A binding site that mixes helices with strands poses an awkward chemical problem: nonpolar side chains offer surface to cover, while nearby glutamates and backbone groups need polar partners or continued access to water. The site here, on a DUF1330 domain-containing protein from Rhodobacterales, was of that kind, and a 66-residue minibinder met it mainly through its first helix.

The target sequence: MTALIVARFDVKNAEKMNAYATAAGPTVLAHGGEFVAMGEKVGALVGEEEKQSVAMVRFPDVASAKTWFASPEYTACKSLREEAAEMQFTLYETD

The starting binder: SESIKELEYKLIKYTFMINQLYYRIKKVASSDDGDKEEYEKLVKELEEVQKKYAEAFEKLEEAEAQ

Backbone model:
């Protein structure tokens, strides 16, 4: 079983979002994470989605994803993340 | 022509891609029987994404100067 984090977000500050990507990206990789995809909403097909952007990150398991999220190195990125974008992370268990 | 928002999105996307490629290249380079073909493929992909980043960055600077 692997884990998938689906991040839905609206960028508030593009320069800070780029800085966040630079700082946070390596922390994901250090915990076995992999950037799967990033996208922009074209439209909702069924239901509603208010955020304009999505990113998907896969981890080897749910425990690895939780350890990464709680890690000191990622926690250090929290202020920058909050200034960069309105973000929603949802953690899923996947095959 | 691409908007400022589209160019900003591209720079963010390319940043994540470059980080991942650097990590994969280091991993292949440090393995005991490193795959030379995989190493060369990843380096080529990195160069291609870095070029796209530079092009998007230049376009963004031009768009913001208007």
């Amino acid at each position: 079983m692997t884990a998938l984090i689906v991040a839905r977000f609206d960028v508030k500050n593009a320069e800070k979002m780029n800085a966040y990507a630079t700082a946070a990206g390596p922390t994901v990789l250090a915990h076995g994470g992999e950037f799967v995809a990033m996208g922009e909403k074209v439209g909702a097909l069924v239901g509603e989605e208010e955020k304009q952007s999505v990113a998907m990150v896969r981890f080897p398991d749910v425990a690895s994803a939780k350890t990464w999220f709680a890690s000191p190195e990622y926690t250090a990125c929290k202020s920058l993340r909050e200034e960069a974008a309105e973000m929603q992370f949802t953690l899923y268990e996947t095959d | 022509s691409e908007s400022i928002k589209e160019l900003e999105y591209k720079l963010i996307k390319y940043t994540f891609m470059i980080n991942q490629l650097y990590y994969r290249i280091k991993k292949v380079a440090s393995s005991d029987d490193g795959d030379k073909e995989e190493y060369e493929k990843l380096v080529k992909e990195l160069e291609e994404v870095q070029k796209k980043y530079a092009e998007a960055f230049e376009k963004l600077e031009e768009a913001e100067a208007q």

Every structure here was a model, and computation alone decided whether a change strengthened binding, weakened it or left it as it was. Each candidate was built from and compared with the best design so far, called the template. Changes always refer to binder residues.

The first candidate, Y9E/Y23H, gave a large predicted loss. In the template, Y9 lay against the target's M38, G39 and E40 and hydrogen-bonded to the backbone of the first two, while Y23 rested on the target's L29. The candidate could not be placed reliably, though a glutamate beside the target's E40 would plausibly be repelled.

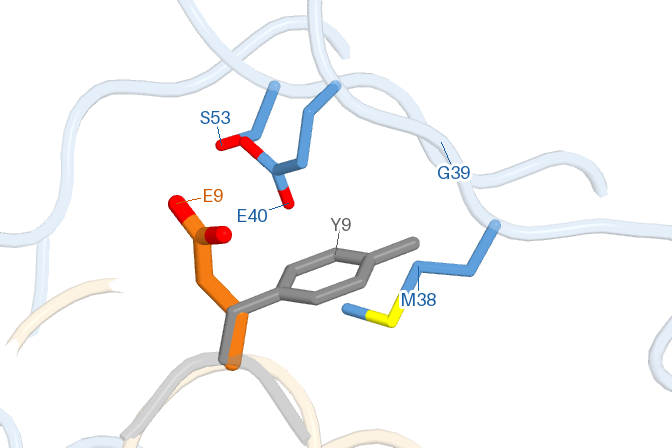
Y9E beside target M38, G39 and E40, with the old side chain gray, the new one orange and target residues blue. In every panel, a dashed line is a polar contact in that particular model; a bond that most other predictions lack is treated as absent in the text.

Y9M/Q20N/Y23H also had a negative predicted effect, with no dependable binding mode. Besides both tyrosines, it replaced Q20, which had touched the target's L29 and F35 and hydrogen-bonded to the F35 backbone. Asparagine has the same amide on a shorter arm and may not have reached.

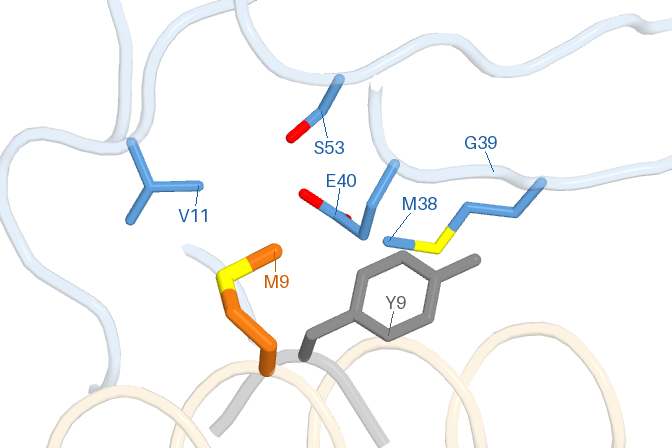
Y9M with target V11, M38, G39 and E40.

For E8L/Y23N, the predicted loss was large. The binder's E8 had leaned on the target's A14, and Y23 had covered L29 with a ring that a small polar asparagine would struggle to replace. The modelled arrangement was too uncertain to apportion blame.

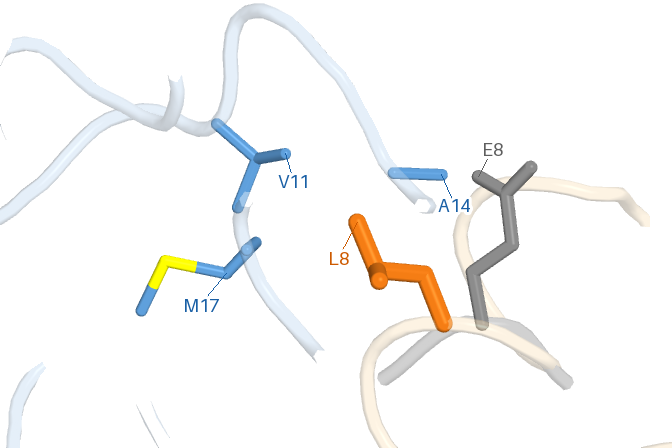
E8L near target V11, A14 and M17.

Y9R/I12V/Y53Q left predicted binding about level, and the template stayed. The binder shifted: R9 kept none of the tyrosine's contacts, V12 touched the target's M38 as well as M17, and Q53, on the second helix, found a hydrogen bond to the target's N18. The binder's F16 moved off target A21 and reached V36 and A37. New contacts apparently offset the lost ones.

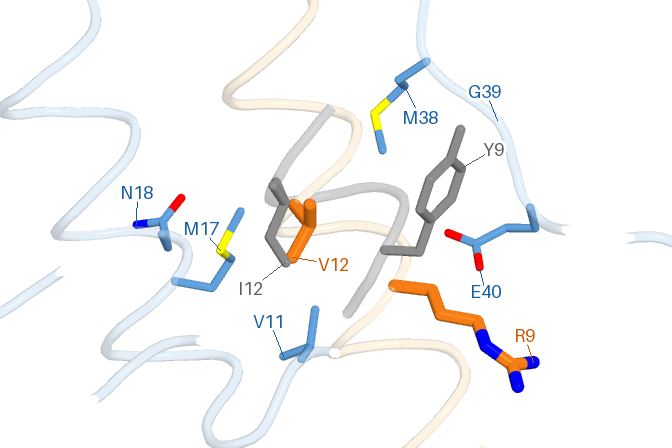
I12V and Y9R among target M17, N18, M38 and E40.

F16L/Q20L brought a large predicted loss and no trustworthy complex. The binder's F16 had bridged the target's helical A21 and strand residue F35. Leucine kept that position nonpolar, but at position 20 it could not supply glutamine's hydrogen bond, one possible cost.

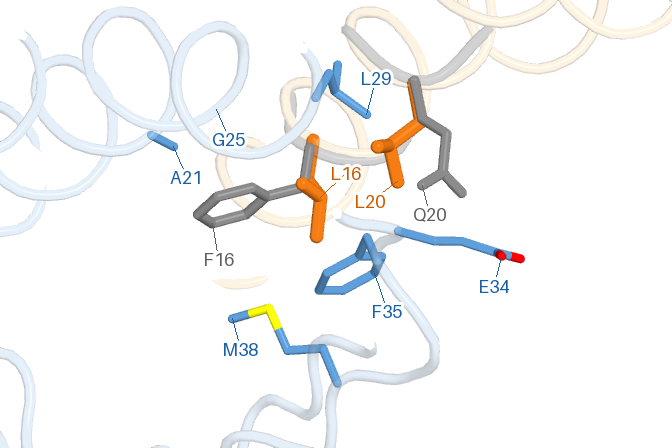
F16L and Q20L laid onto the template's pose, near target A21, L29 and F35.

The predicted effect of L11M/I12V/Q20A was strongly negative as well. The binder's L11 had only grazed the target's N18, and I12 had sat against M17. No reliable placement emerged, but alanine removed both the amide and the reach of Q20, a position now altered in three losing candidates.

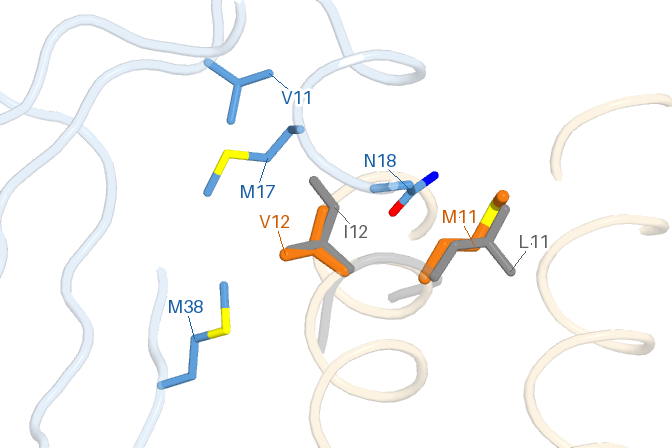
I12V and L11M beside target M17, N18 and M38.

Y9R/K13L/T15K produced a large predicted loss, again without a credible docking. It replaced two binder residues touching the target's M38, along with T15, which had hydrogen-bonded to target N18 and touched A21. Since R9 had been tolerated once, the other two changes or the combination came under suspicion.

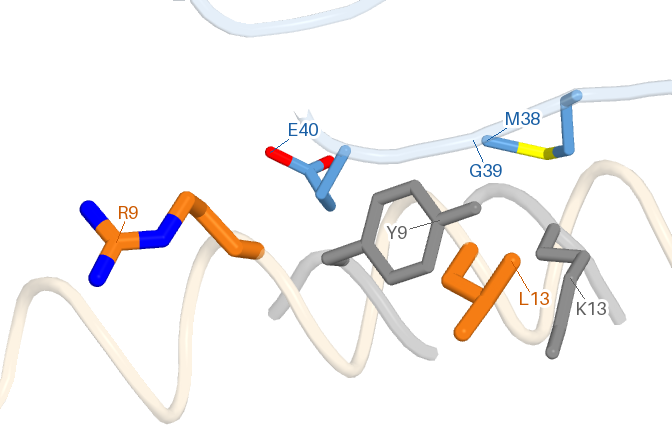
Y9R and K13L facing target M38, G39 and E40.

Y9M/F16L/Y22E gave a predicted gain and became the template. M9 gave up the tyrosine's backbone hydrogen bonds but reached the target's F9 and V11 while still touching M38 and E40, suggesting that a flexible nonpolar chain suited this patch. L16 preserved the bridge between target A21 and F35, and position 22 made no lasting contact before or after. Both Y9M and F16L had appeared in losing candidates, a reminder that a combination's result need not apply to each member.

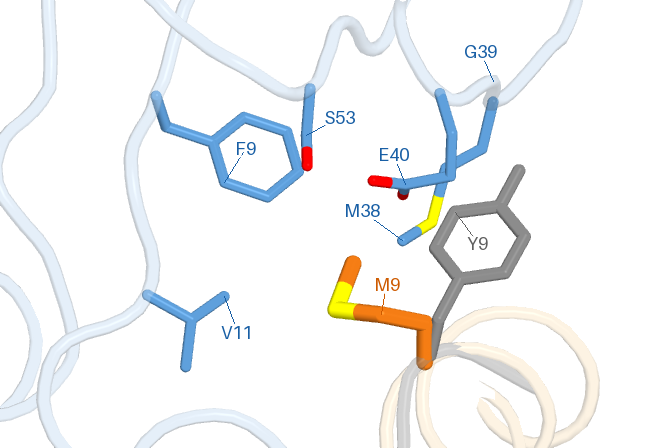
Y9M against target F9, V11, M38 and E40.

With M9A/I12V/L16F, the predicted effect was negative. A9 kept only the target's E40, and V12 held M17 but lost M38. The restored F16 added contacts with target G25 and M38, while the binder's Y23 lost a hydrogen bond to the L29 backbone. The larger ring apparently could not make up for trimming two nonpolar side chains.

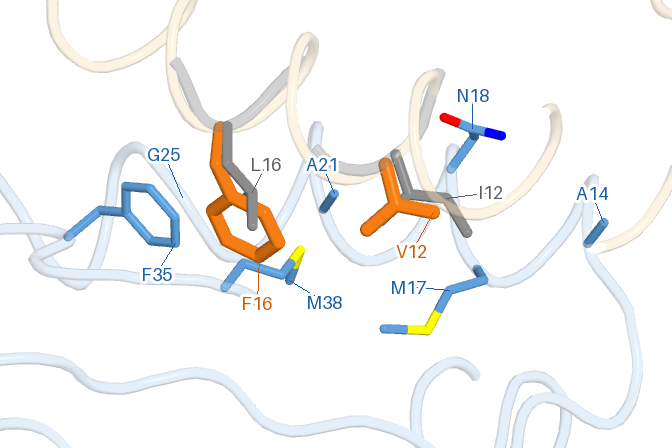
L16F and I12V with target M17, A21, G25, F35 and M38.

K5H/Y23H yielded a predicted gain, and both changes were carried forward. Where K5 had merely brushed the target's V11, H5 hydrogen-bonded to its E40. H23 stayed against target L29, though without the tyrosine's backbone hydrogen bond. The new bond to E40 was a plausible source of the gain, but neither histidine was tested alone.

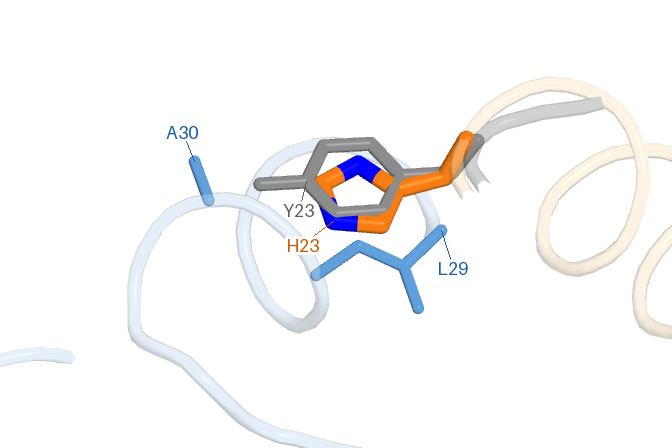
Y23H beside target L29 and A30.

A large predicted loss followed E8R/K13R/Q20E. R8 still touched the target's A14, and R13 turned a faint contact with M38 into a closer one with a backbone hydrogen bond. E20, however, lost glutamine's bond to the target's F35 backbone and its contacts with L29 and E34. The binder's L11 and I12 also disengaged from target N18. One new hydrogen bond seemed poor compensation.

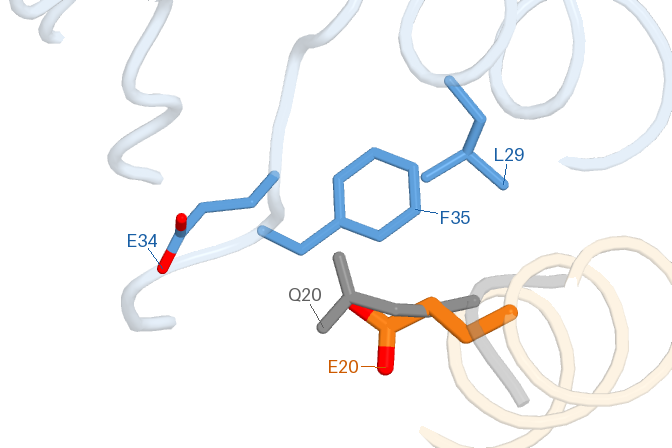
Q20E near target L29, E34 and F35.

H5K/Q20R/H23Y likewise had a strongly negative predicted effect. K5 touched the target's E40 without the histidine's hydrogen bond, and Y23 remained on L29. Arginine might have been expected to pair with the target's E34, but R20 only skimmed L29 and left E34 and F35 behind. Fit seemed to matter more here than opposite charge.

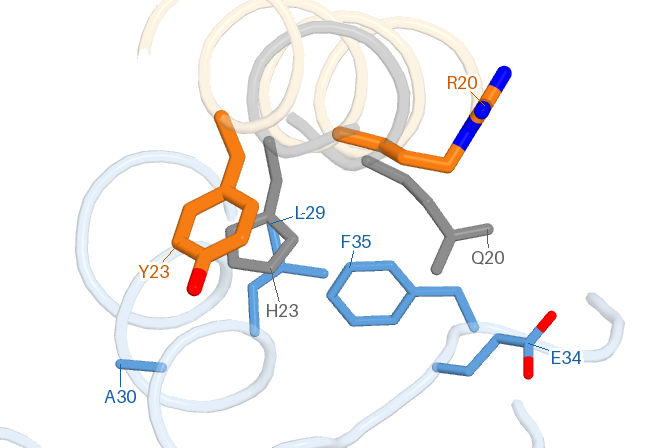
Q20R and H23Y with target L29, E34 and F35.

E8Y/M9N/T15N resulted in a large predicted loss, and its position on the target was uncertain. It put a bulky ring where E8 had met the target's A14, a short amide where M9 had reached V11, and another where T15 had bonded to N18 and touched A21 and T22. Any of these could have disturbed the fit.

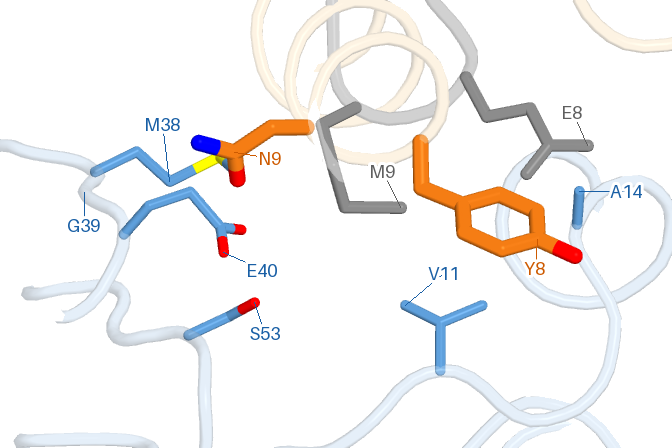
M9N and E8Y near target V11, A14 and E40.

The predicted effect of N19L/E64K was positive, making this the new template. L19 exchanged a hydrogen bond to the target's A21 backbone for contact with P26, whose nonpolar ring suits leucine. On the second helix, K64 formed a salt bridge with the target's E15, where glutamate had made no lasting contact. The pair came out ahead even though the binder's T15 lost touch with target A21 and T22.

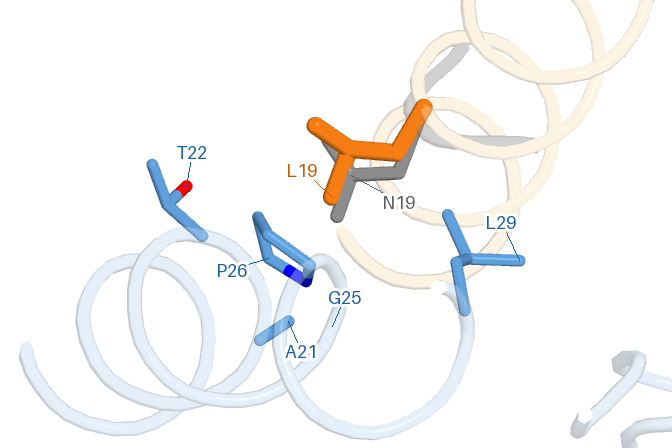
N19L beside target A21, T22 and P26.

L16F/Q20E led to a predicted loss. F16 again added a contact with the target's M38. This time E20 retained the bond to the F35 backbone, but it placed a negative charge near the target's E34, and the binder's L11 and I12 lost N18. Repulsion was a reasonable explanation, though the ring may have contributed.

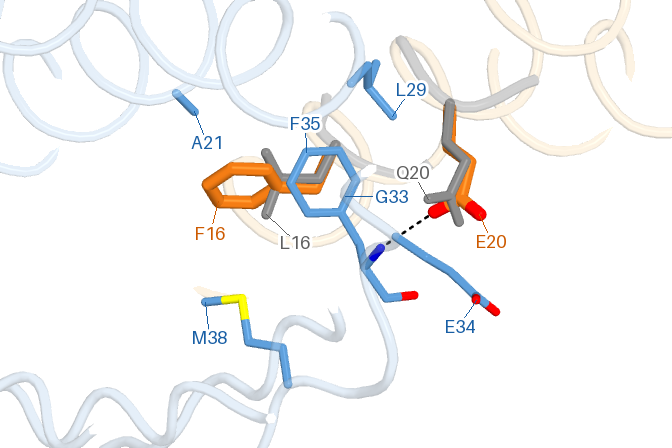
L16F and Q20E among target A21, E34, F35 and M38.

For E8I/K64N, the predicted effect was negative. I8 touched the target's A14 just as glutamate had, so its nonpolar character bought no new partner. Neutral N64 lost the salt bridge to target E15, and the binder's L11 and I12 again let go of N18. This supported a role for K64 without isolating it.

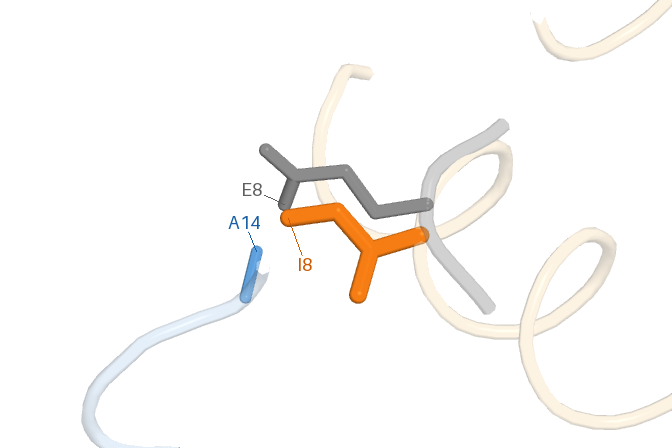
E8I next to target A14.

I12L/L19N gave a predicted loss. L12 reached the target's F9 and kept M17 and M38, but lost N18. N19 regained its bond to the target's A21 backbone at the expense of P26. Neighbouring contacts rearranged too, with the binder's M9 leaving target V11 and L16 leaving A21, so the cost may have been spread along the helix.

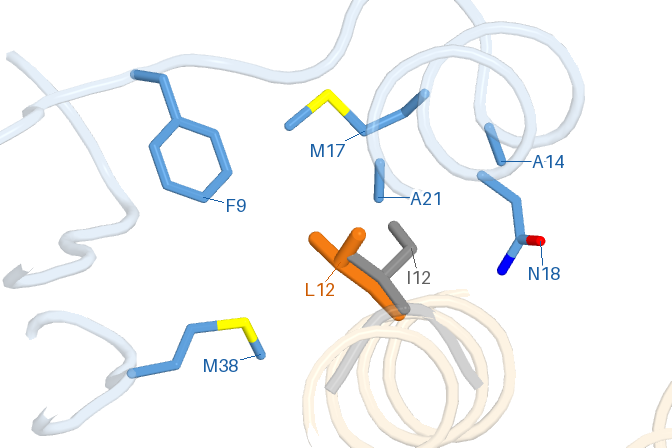
I12L among target F9, M17, N18 and M38.

The best design overall was therefore the template established by N19L/E64K. It carried K5H/Y9M/F16L/N19L/Y22E/Y23H/E64K, had a confidently modelled interface and showed a large predicted gain over the start.

Its sequence: SESIHELEMKLIKYTLMILQLEHRIKKVASSDDGDKEEYEKLVKELEEVQKKYAEAFEKLEEAKAQ

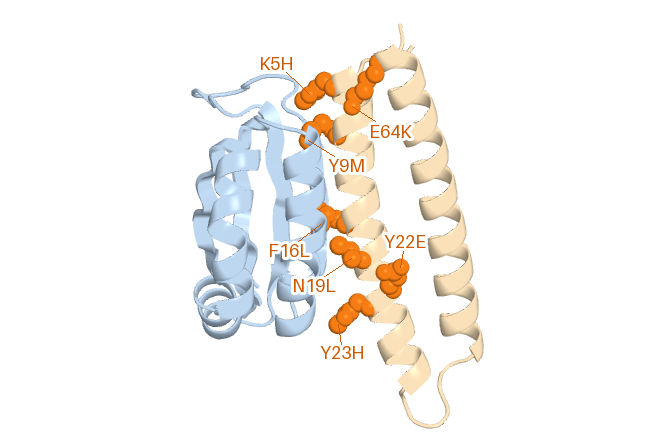
The final complex, with the target pale blue, the binder pale orange and side chains that differ from the start as orange spheres.

For this target, the predictions favor a helix with a stripe of medium-sized nonpolar side chains: methionine at binder position 9 for the target's F9 and V11, isoleucine at 12 for M17 and M38, leucine at 16 for A21 and F35, and leucine at 19 for P26. A ring at 23, histidine in the best design, covers the target's L29.

Around that stripe, they favor well-placed polar partners: histidine at binder position 5 for the target's E40, threonine at 15 for N18, lysine at 64 for E15, and especially glutamine at 20, which bonds to the F35 backbone while staying neutral beside E34. Every candidate that replaced Q20 or E8 gave a predicted loss, although the contacts did little to explain E8's case.

The predictions argue against acidic side chains next to the target's E34 or E40, short ones at binder position 9, and rearrangements that pull the binder's L11 and I12 away from target N18. Because changes always came in groups, these preferences are best supported as a set.